Client: What chemical problem does this site on ZapA, a cell division protein from an unclassified Clostridium, pose for a binder?

Consultant: It mixes aliphatic side chains and tyrosine rings with charged groups, so a binder has to cover oily surface while accommodating the polar atoms around it.

Client: The target sequence, possibly just one domain of the protein, is MAKQYIDVLIDGKVYSLGGSETEGYVQQIATYLNGKIFQLKAQPGFLKMPEDYQSIMTYLNLADDYFKEKESAKHLHPTKRAWKKRHTV

Our starting design, a 92-residue minibinder, is SLEELEKEIREKLALVEKMRKEFKEKLERKIKELEEKGDAESKMIVKALKKLGRLFEKIAEDAVEELKNGRPEEAELAIVVLAIIFARFMNS

A model of the two together, with the target as the first chain:
Amino acid sequence: MAKQYIDVLIDGKVYSLGGSETEGYVQQIATYLNGKIFQLKAQPGFLKMPEDYQSIMTYLNLADDYFKEKESAKHLHPTKRAWKKRHTV
Amino acid sequence: SLEELEKEIREKLALVEKMRKEFKEKLERKIKELEEKGDAESKMIVKALKKLGRLFEKIAEDAVEELKNGRPEEAELAIVVLAIIFARFMNS
Repeated sequence: MAKQYIDVLIDGKVYSLGGSETEGYVQQIATYLNGKIFQLKAQPGFLKMPEDYQSIMTYLNLADDYFKEKESAKHLHPTKRAWKKRHTV
Repeated sequence: SLEELEKEIREKLALVEKMRKEFKEKLERKIKELEEKGDAESKMIVKALKKLGRLFEKIAEDAVEELKNGRPEEAELAIVVLAIIFARFMNS
């Protein structure tokens, strides 16, 4: 099954993400995550934690920010102004 | 076209369900391994993994709900977040 892949750089490693997501959006979120990782690495003691824990903390931060953006609504849930009911006919 | 939308939804649902299944399987194996070690560091990591599992599942549920309601654009952020976490976790 051939899927369109988007290469993203996260924390110095390249990942190929399969899917039909908007490429610009994927790169935007990856850039955001790289900034979060940079901030976490700058915190005292972070790099002394087990590497597994460091990774999990980055994932938890991204997931938490997803829910914050979802609650803000305007930027992550474009108002449903443009959706029509044609999909349900 | 409606046919293209239906195909997009089916493909995205399949992707989300695959990620949910594989993520859960690896998460459970990792938690079991760490619980068997039982030291303080492993217990700390297990707590974080369990929280990650809950959040990943909630994000997946958001994506599935929007897709089943015919709103793949509304599922886009959730799917990207899942895909990034999945790619890093499964390849770690």

How does it sit?

Consultant: Its second and third helices make most of the contacts, lying against target helices and reaching the edge of a sheet. All structures and effects here are computed predictions, scored at the interface rather than measured. Each mutant alters the binder and is compared with the working design, the best one so far.

Client: Take p.Ala48Val, in helix 2. The alanine lies against the target's Tyr53 and Ile56.

Consultant: Predicted binding is greatly reduced. Valine keeps both neighbors and adds the target's Leu60, and binder Arg88 gains a salt bridge to target Asp11, yet these gains do not rescue it. A branched side chain is probably too bulky here, and valine also suits helices less well than alanine.

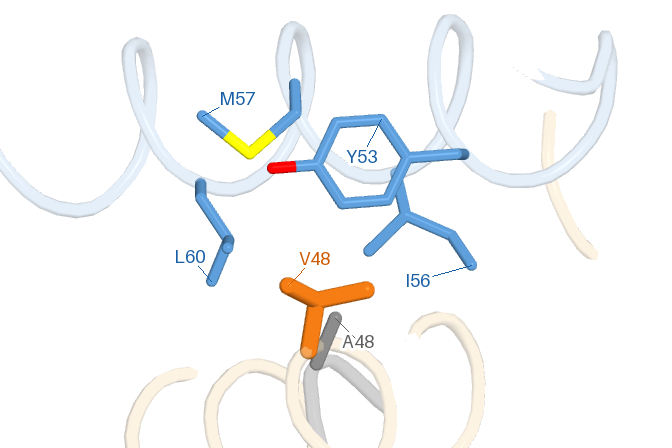
The p.Ala48Val mutation near target Tyr53, Ile56 and Leu60, with the old side chain gray, the new one orange and target residues blue. Here and below, any dashes link polar atoms that lie close in one sampled model; the text counts only contacts that most of the models share.

Client: What about p.Leu15His, in helix 1? That leucine only grazes the target's Glu21.

Consultant: The mutant is superior by the computed score and becomes the working design. Histidine has no stable contact with the target, although binder Val80 now meets target Tyr25. The effect may be indirect; the contacts leave it largely unexplained.

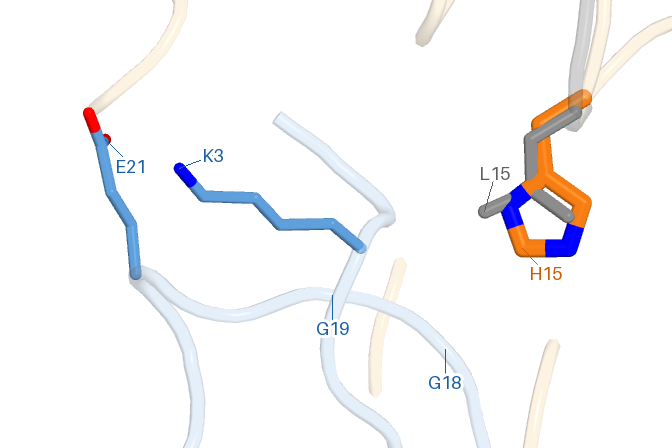
The p.Leu15His mutation, with target Lys3, Gly18, Gly19 and Glu21.

Client: In helix 3, Arg88 rests on the target's Ile10, Tyr15 and Tyr59, and hydrogen-bonds to Tyr15. How does p.Arg88Asn fare?

Consultant: It reduces predicted binding. Asparagine still touches both tyrosines but loses Ile10 and the hydrogen bond. It is likely too short and polar to replace the hydrocarbon stretch of arginine.

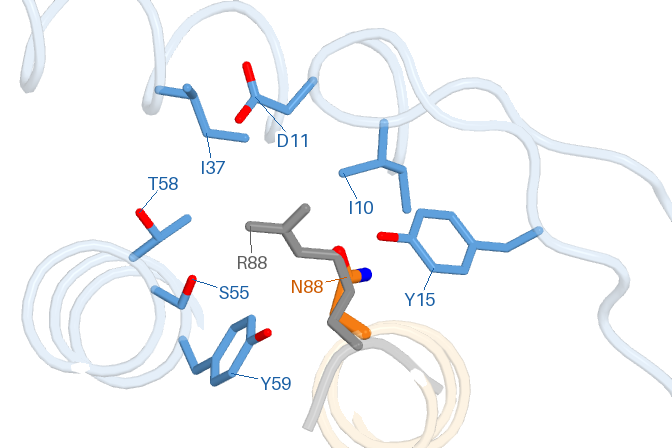
The p.Arg88Asn mutation, with target Ile10, Tyr15 and Tyr59.

Client: Suppose p.Ala48Val is made with His15 in place, where the alanine contacts target Tyr53.

Consultant: Again, predicted binding is sharply reduced. This time the complex cannot be modelled with confidence, so there are no new contacts to interpret. Seeing the loss in both backgrounds supports the idea that this position has little spare room.

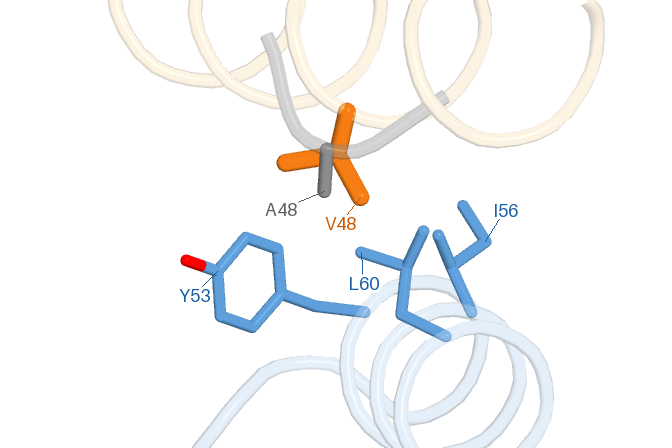
The p.Ala48Val mutation in the His15 design, with target Tyr53, Ile56 and Leu60.

Client: And p.Glu73Gln? This helix 3 glutamate has no regular partner on the target.

Consultant: Predicted binding is essentially unchanged, so Glu73 stays. Glutamine finds no partner either, which suggests this charge matters little to the interface.

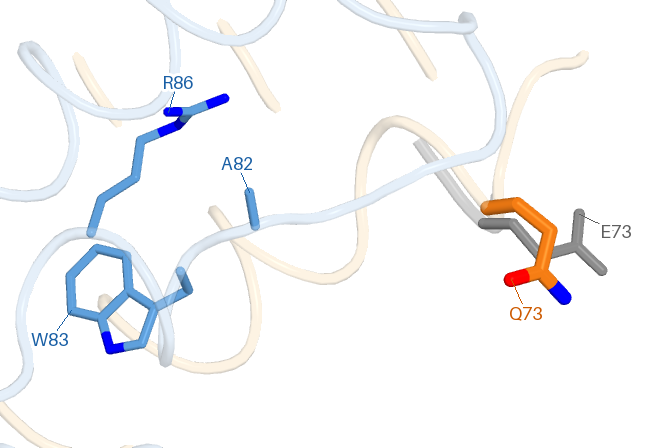
The p.Glu73Gln mutation, with target Ala82, Trp83 and Arg86.

Client: Lys58, in helix 2, leans on the target's Phe67. What does p.Lys58Ile do?

Consultant: It is far inferior by the computed score, and no reliable binding arrangement emerges. Lysine can lay its flexible chain along a ring while keeping its charge in water. Rigid, branched isoleucine may fail to do that job, but the explanation is tentative.

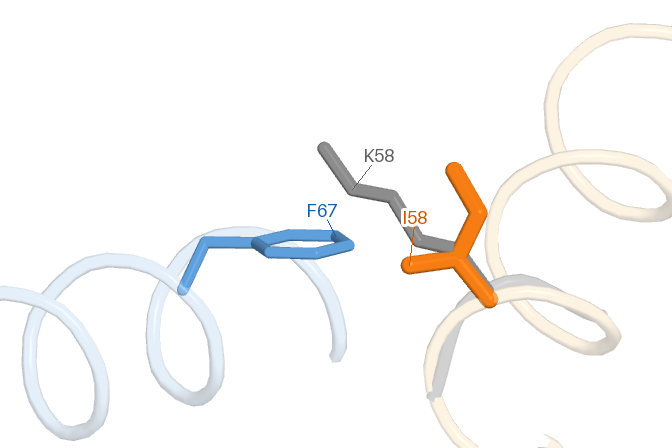
The p.Lys58Ile mutation beside target Phe67.

Client: How about p.Ala78Lys, where helix 3 sits against the target's Tyr66?

Consultant: Predicted binding is heavily reduced, and the placement of the binder becomes uncertain. A methyl group allows a close approach to the tyrosine, whereas a long, charged side chain would plausibly crowd it.

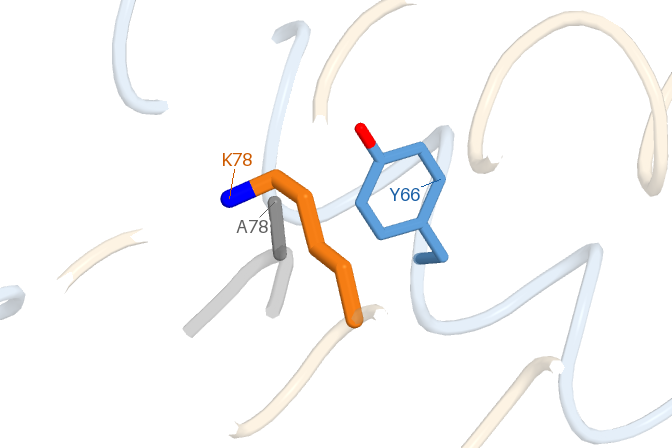
The p.Ala78Lys mutation beside target Tyr66.

Client: Near the end of helix 3, Phe89 contacts the target's Tyr59. What happens with p.Phe89Ile?

Consultant: The computed score rates it inferior. Isoleucine still reaches Tyr59, and binder Asn91 picks up target Tyr15, but binder Arg88 loses its hydrogen bond to that residue. A flat ring may fit Tyr59 better and help position the neighboring side chains.

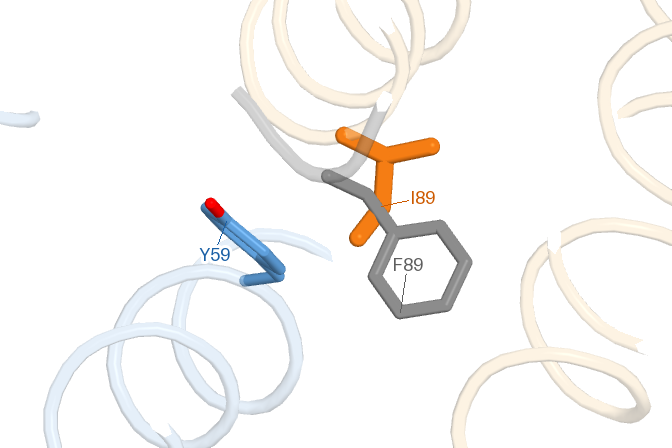
The p.Phe89Ile mutation beside target Tyr59.

Client: Ile85, one helical turn earlier, also touches target Tyr59. What of p.Ile85Ala?

Consultant: Predicted binding is much reduced. The binder settles in a different orientation, with the alanine against target Leu60 instead. Isoleucine's bulk probably helps seat helix 3 in its original position.

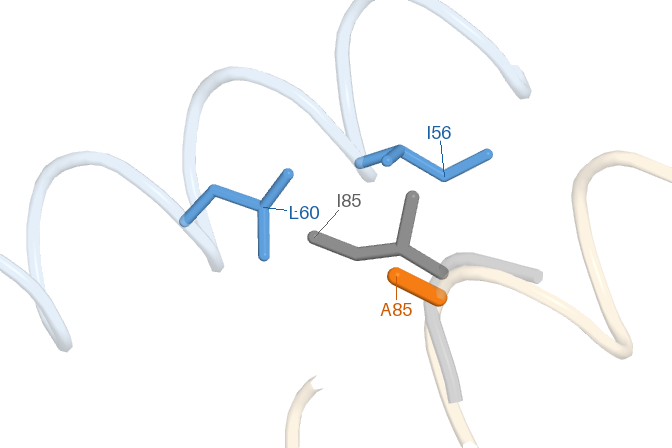
The p.Ile85Ala mutation, with the old binder laid onto the new pose and target Ile56 and Leu60 drawn.

Client: Glu76, in helix 3, lies on the target's Tyr25, close to the like charge of its Glu21. How does p.Glu76Asp compare?

Consultant: It leaves predicted binding about the same and is not kept. Aspartate retains Tyr25 and no longer sits so close to Glu21. It is still negative, though, so shortening the side chain offers that acid no attraction.

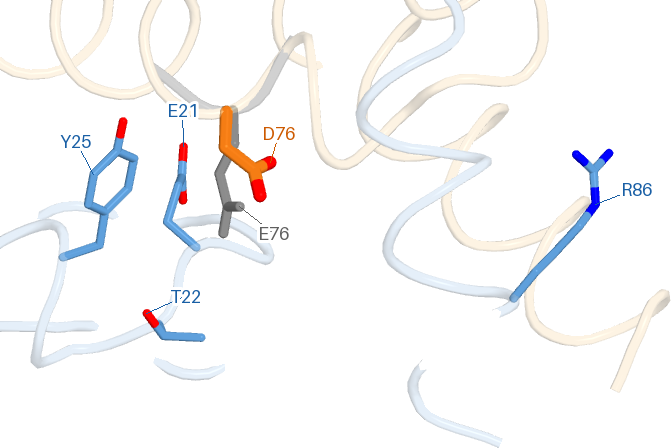
The p.Glu76Asp mutation, with target Glu21, Thr22 and Tyr25.

Client: Consider p.Arg88Glu, replacing the arginine that spans target Ile10, Tyr15 and Tyr59.

Consultant: That mutant is greatly inferior by the computed score. Glutamate hydrogen-bonds to Tyr15, touches Tyr59 and makes a backbone hydrogen bond with it, but gives up the packing against Ile10 and Tyr15. Binder Ile45 also loses target Pro50. The hydrogen bonds apparently cannot pay for lost packing and a carboxylate in oily surroundings.

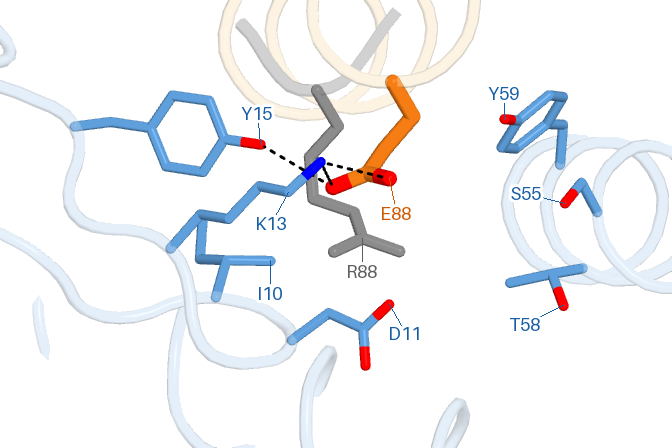
The p.Arg88Glu mutation, with target Ile10, Asp11, Tyr15 and Tyr59.

Client: What about p.Leu77Val, in helix 3? Leucine meets the target's Ile29 and Tyr66.

Consultant: There is no clear change in predicted binding, so leucine remains. Valine keeps Tyr66 and trades Ile29 for target Tyr25 and Trp83. One set of hydrophobic contacts seems to substitute for the other.

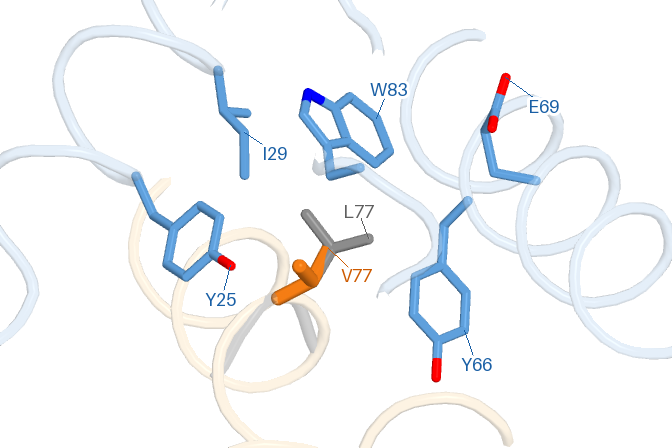
The p.Leu77Val mutation, with target Tyr25, Ile29, Tyr66 and Trp83.

Client: Arg71 sits in a binder loop, without a lasting target contact. What comes of p.Arg71Gln?

Consultant: Predicted binding is practically unchanged, and the mutation is left out. Glutamine is likewise unengaged. Binder Ile45 loses target Pro50, with no evident cost.

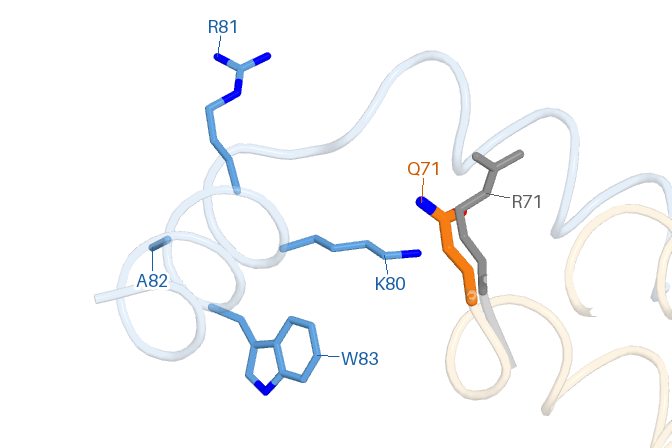
The p.Arg71Gln mutation, with target Lys80, Arg81 and Trp83.

Client: And p.Glu76Arg, at the glutamate that touches target Tyr25 and sits near Glu21?

Consultant: Predicted binding is improved, and Arg76 joins His15 in the working design. Arginine packs against both target residues and forms a salt bridge with Glu21, although binder Ile45 loses target Pro50. Since aspartate made little difference, the gain likely comes from adding attraction and reach, beyond simply easing repulsion.

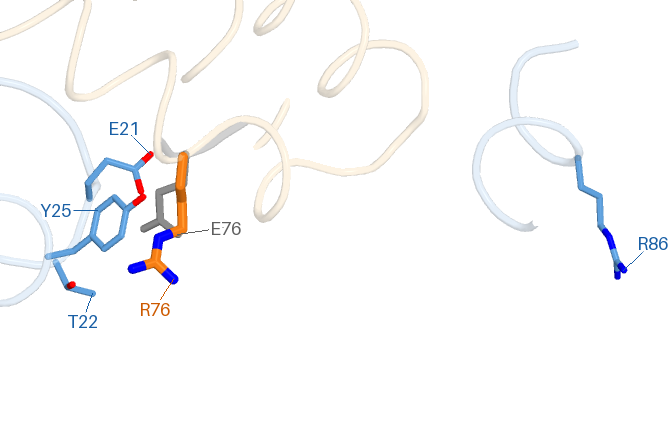
The p.Glu76Arg mutation, with target Glu21, Thr22 and Tyr25.

Client: In helix 2, Leu55 covers the target's Ala63 and Phe67. How does p.Leu55Ala do?

Consultant: By the computed score it is about level, so the working design stands. Alanine keeps Phe67 but loses Ala63, and binder Leu77 loses target Ile29. Binder Ile59, which meets Ala63 and Phe67 in the starting model, may cover that patch well enough.

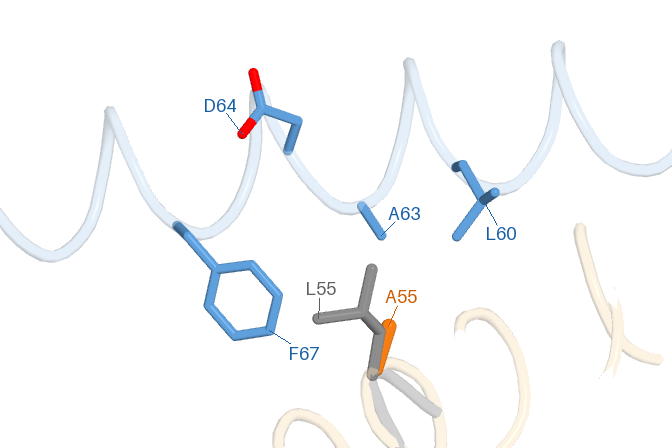
The p.Leu55Ala mutation, with target Leu60, Ala63 and Phe67.

Client: What does p.Phe89Arg do at the ring that contacts target Tyr59?

Consultant: Predicted binding is severely reduced. Arginine makes no consistent target contact, and binder Val81 loses target Tyr66. It could in principle stack on a tyrosine, but here it may favor water. Together with the isoleucine result, this suggests a preference for a hydrophobic ring.

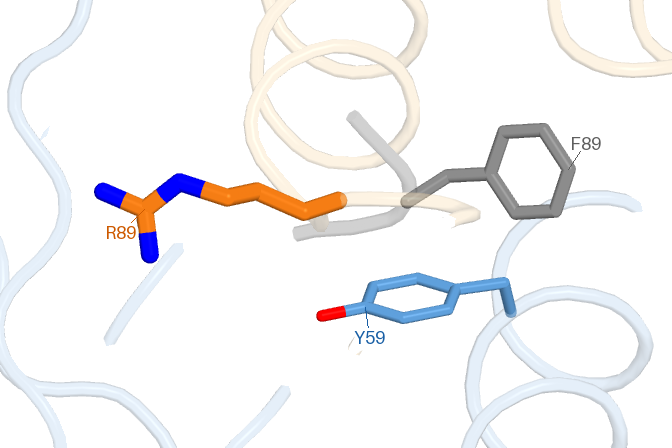
The p.Phe89Arg mutation beside target Tyr59.

Client: Take p.Arg71Asn. In the current model that loop arginine just brushes the target's Lys84.

Consultant: Predicted binding is effectively unchanged, and Arg71 is retained. Asparagine has no stable target contact. As with glutamine, removing the charge seems unimportant at this peripheral position.

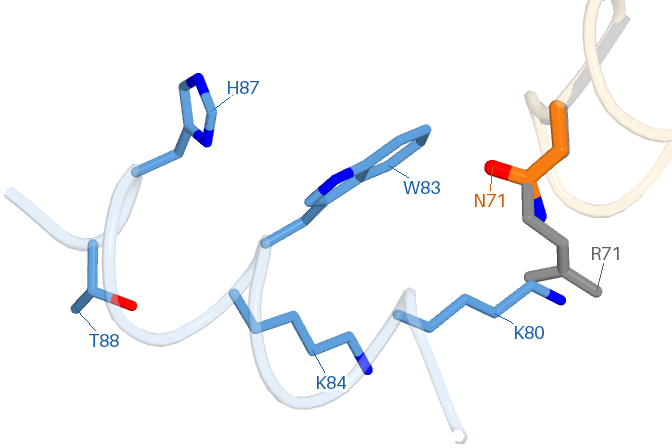
The p.Arg71Asn mutation, with target Lys80, Trp83 and Lys84.

Client: How about p.Arg88Met? The arginine still packs against target Ile10, Tyr15 and Tyr59, with its hydrogen bond to Tyr15.

Consultant: This one is superior by the computed score, and Met88 enters the working design. Methionine keeps all that packing, gives up the Tyr15 hydrogen bond and gains a backbone hydrogen bond with Tyr59. Glutamate made such a bond too, so that alone is unlikely to be the reason. The pocket appears to want a long, flexible, nonpolar chain, which arginine supplies only in part and asparagine and glutamate supply poorly.

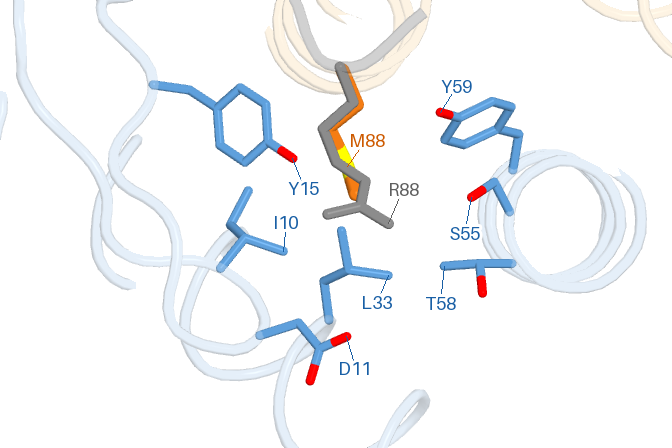
The p.Arg88Met mutation, with target Ile10, Tyr15, Leu33 and Tyr59.

Client: And p.Asn69Glu, in helix 2, where asparagine has no steady hold on the target?

Consultant: It leaves predicted binding roughly unchanged and is not adopted. Glutamate forms no lasting contact either, so the added charge seems to have nothing to act on.

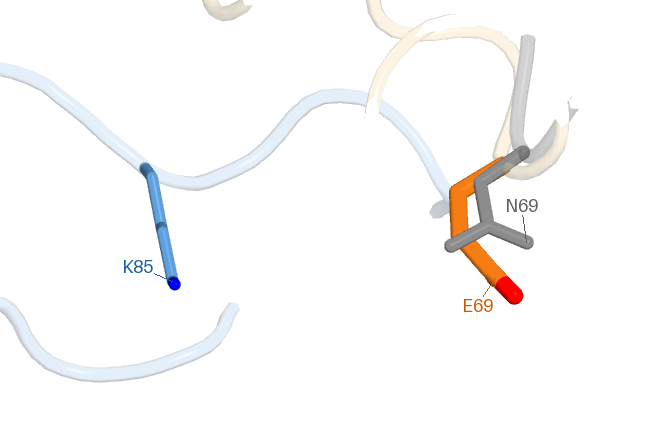
The p.Asn69Glu mutation, with target Lys85.

Client: Which design comes out best overall?

Consultant: The one carrying p.Leu15His/p.Glu76Arg/p.Arg88Met. Its predicted binding is greatly improved over the start, and its interface is modelled with confidence. In this model, binder His15 touches target Gly19. Binder Arg76 packs against target Glu21 and Tyr25, though without the earlier salt bridge, while binder Lys12 pairs with Glu21.

Its sequence is SLEELEKEIREKLAHVEKMRKEFKEKLERKIKELEEKGDAESKMIVKALKKLGRLFEKIAEDAVEELKNGRPEEARLAIVVLAIIFAMFMNS

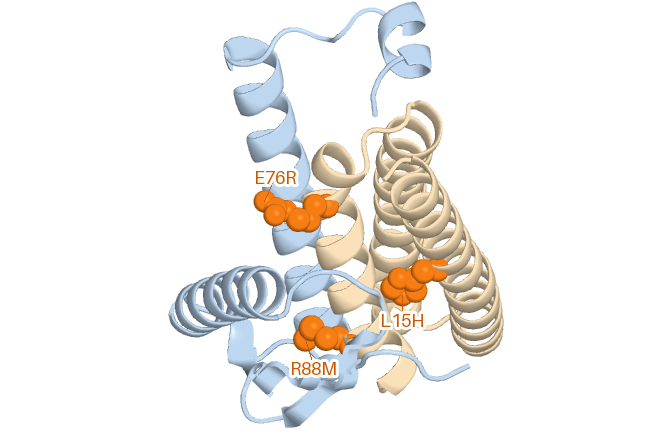
The whole final complex, with the target pale blue, the binder pale orange and the side chains that differ from the start as orange spheres.

Client: So what does this target want from a binder?

Consultant: The predictions favor a hydrophobic core built around the target's Tyr59, with a bulky aliphatic residue at binder position 85, a ring at 89, and a long, uncharged chain at 88 that also reaches target Ile10 and Tyr15. They favor small alanines at binder positions 48 and 78, against target Tyr53 and Tyr66, and lysine over isoleucine at 58, beside target Phe67. At the rim, they prefer a long positive side chain at binder position 76, near target Glu21, and histidine over leucine at 15, for less clear reasons.

Binder positions 55 and 77 tolerate the smaller nonpolar residues tried, while the polar swaps at 69, 71 and 73 make little difference. The models argue against enlarging the two alanines, trimming Ile85, replacing the Phe89 ring, or putting a short polar or acidic side chain at 88.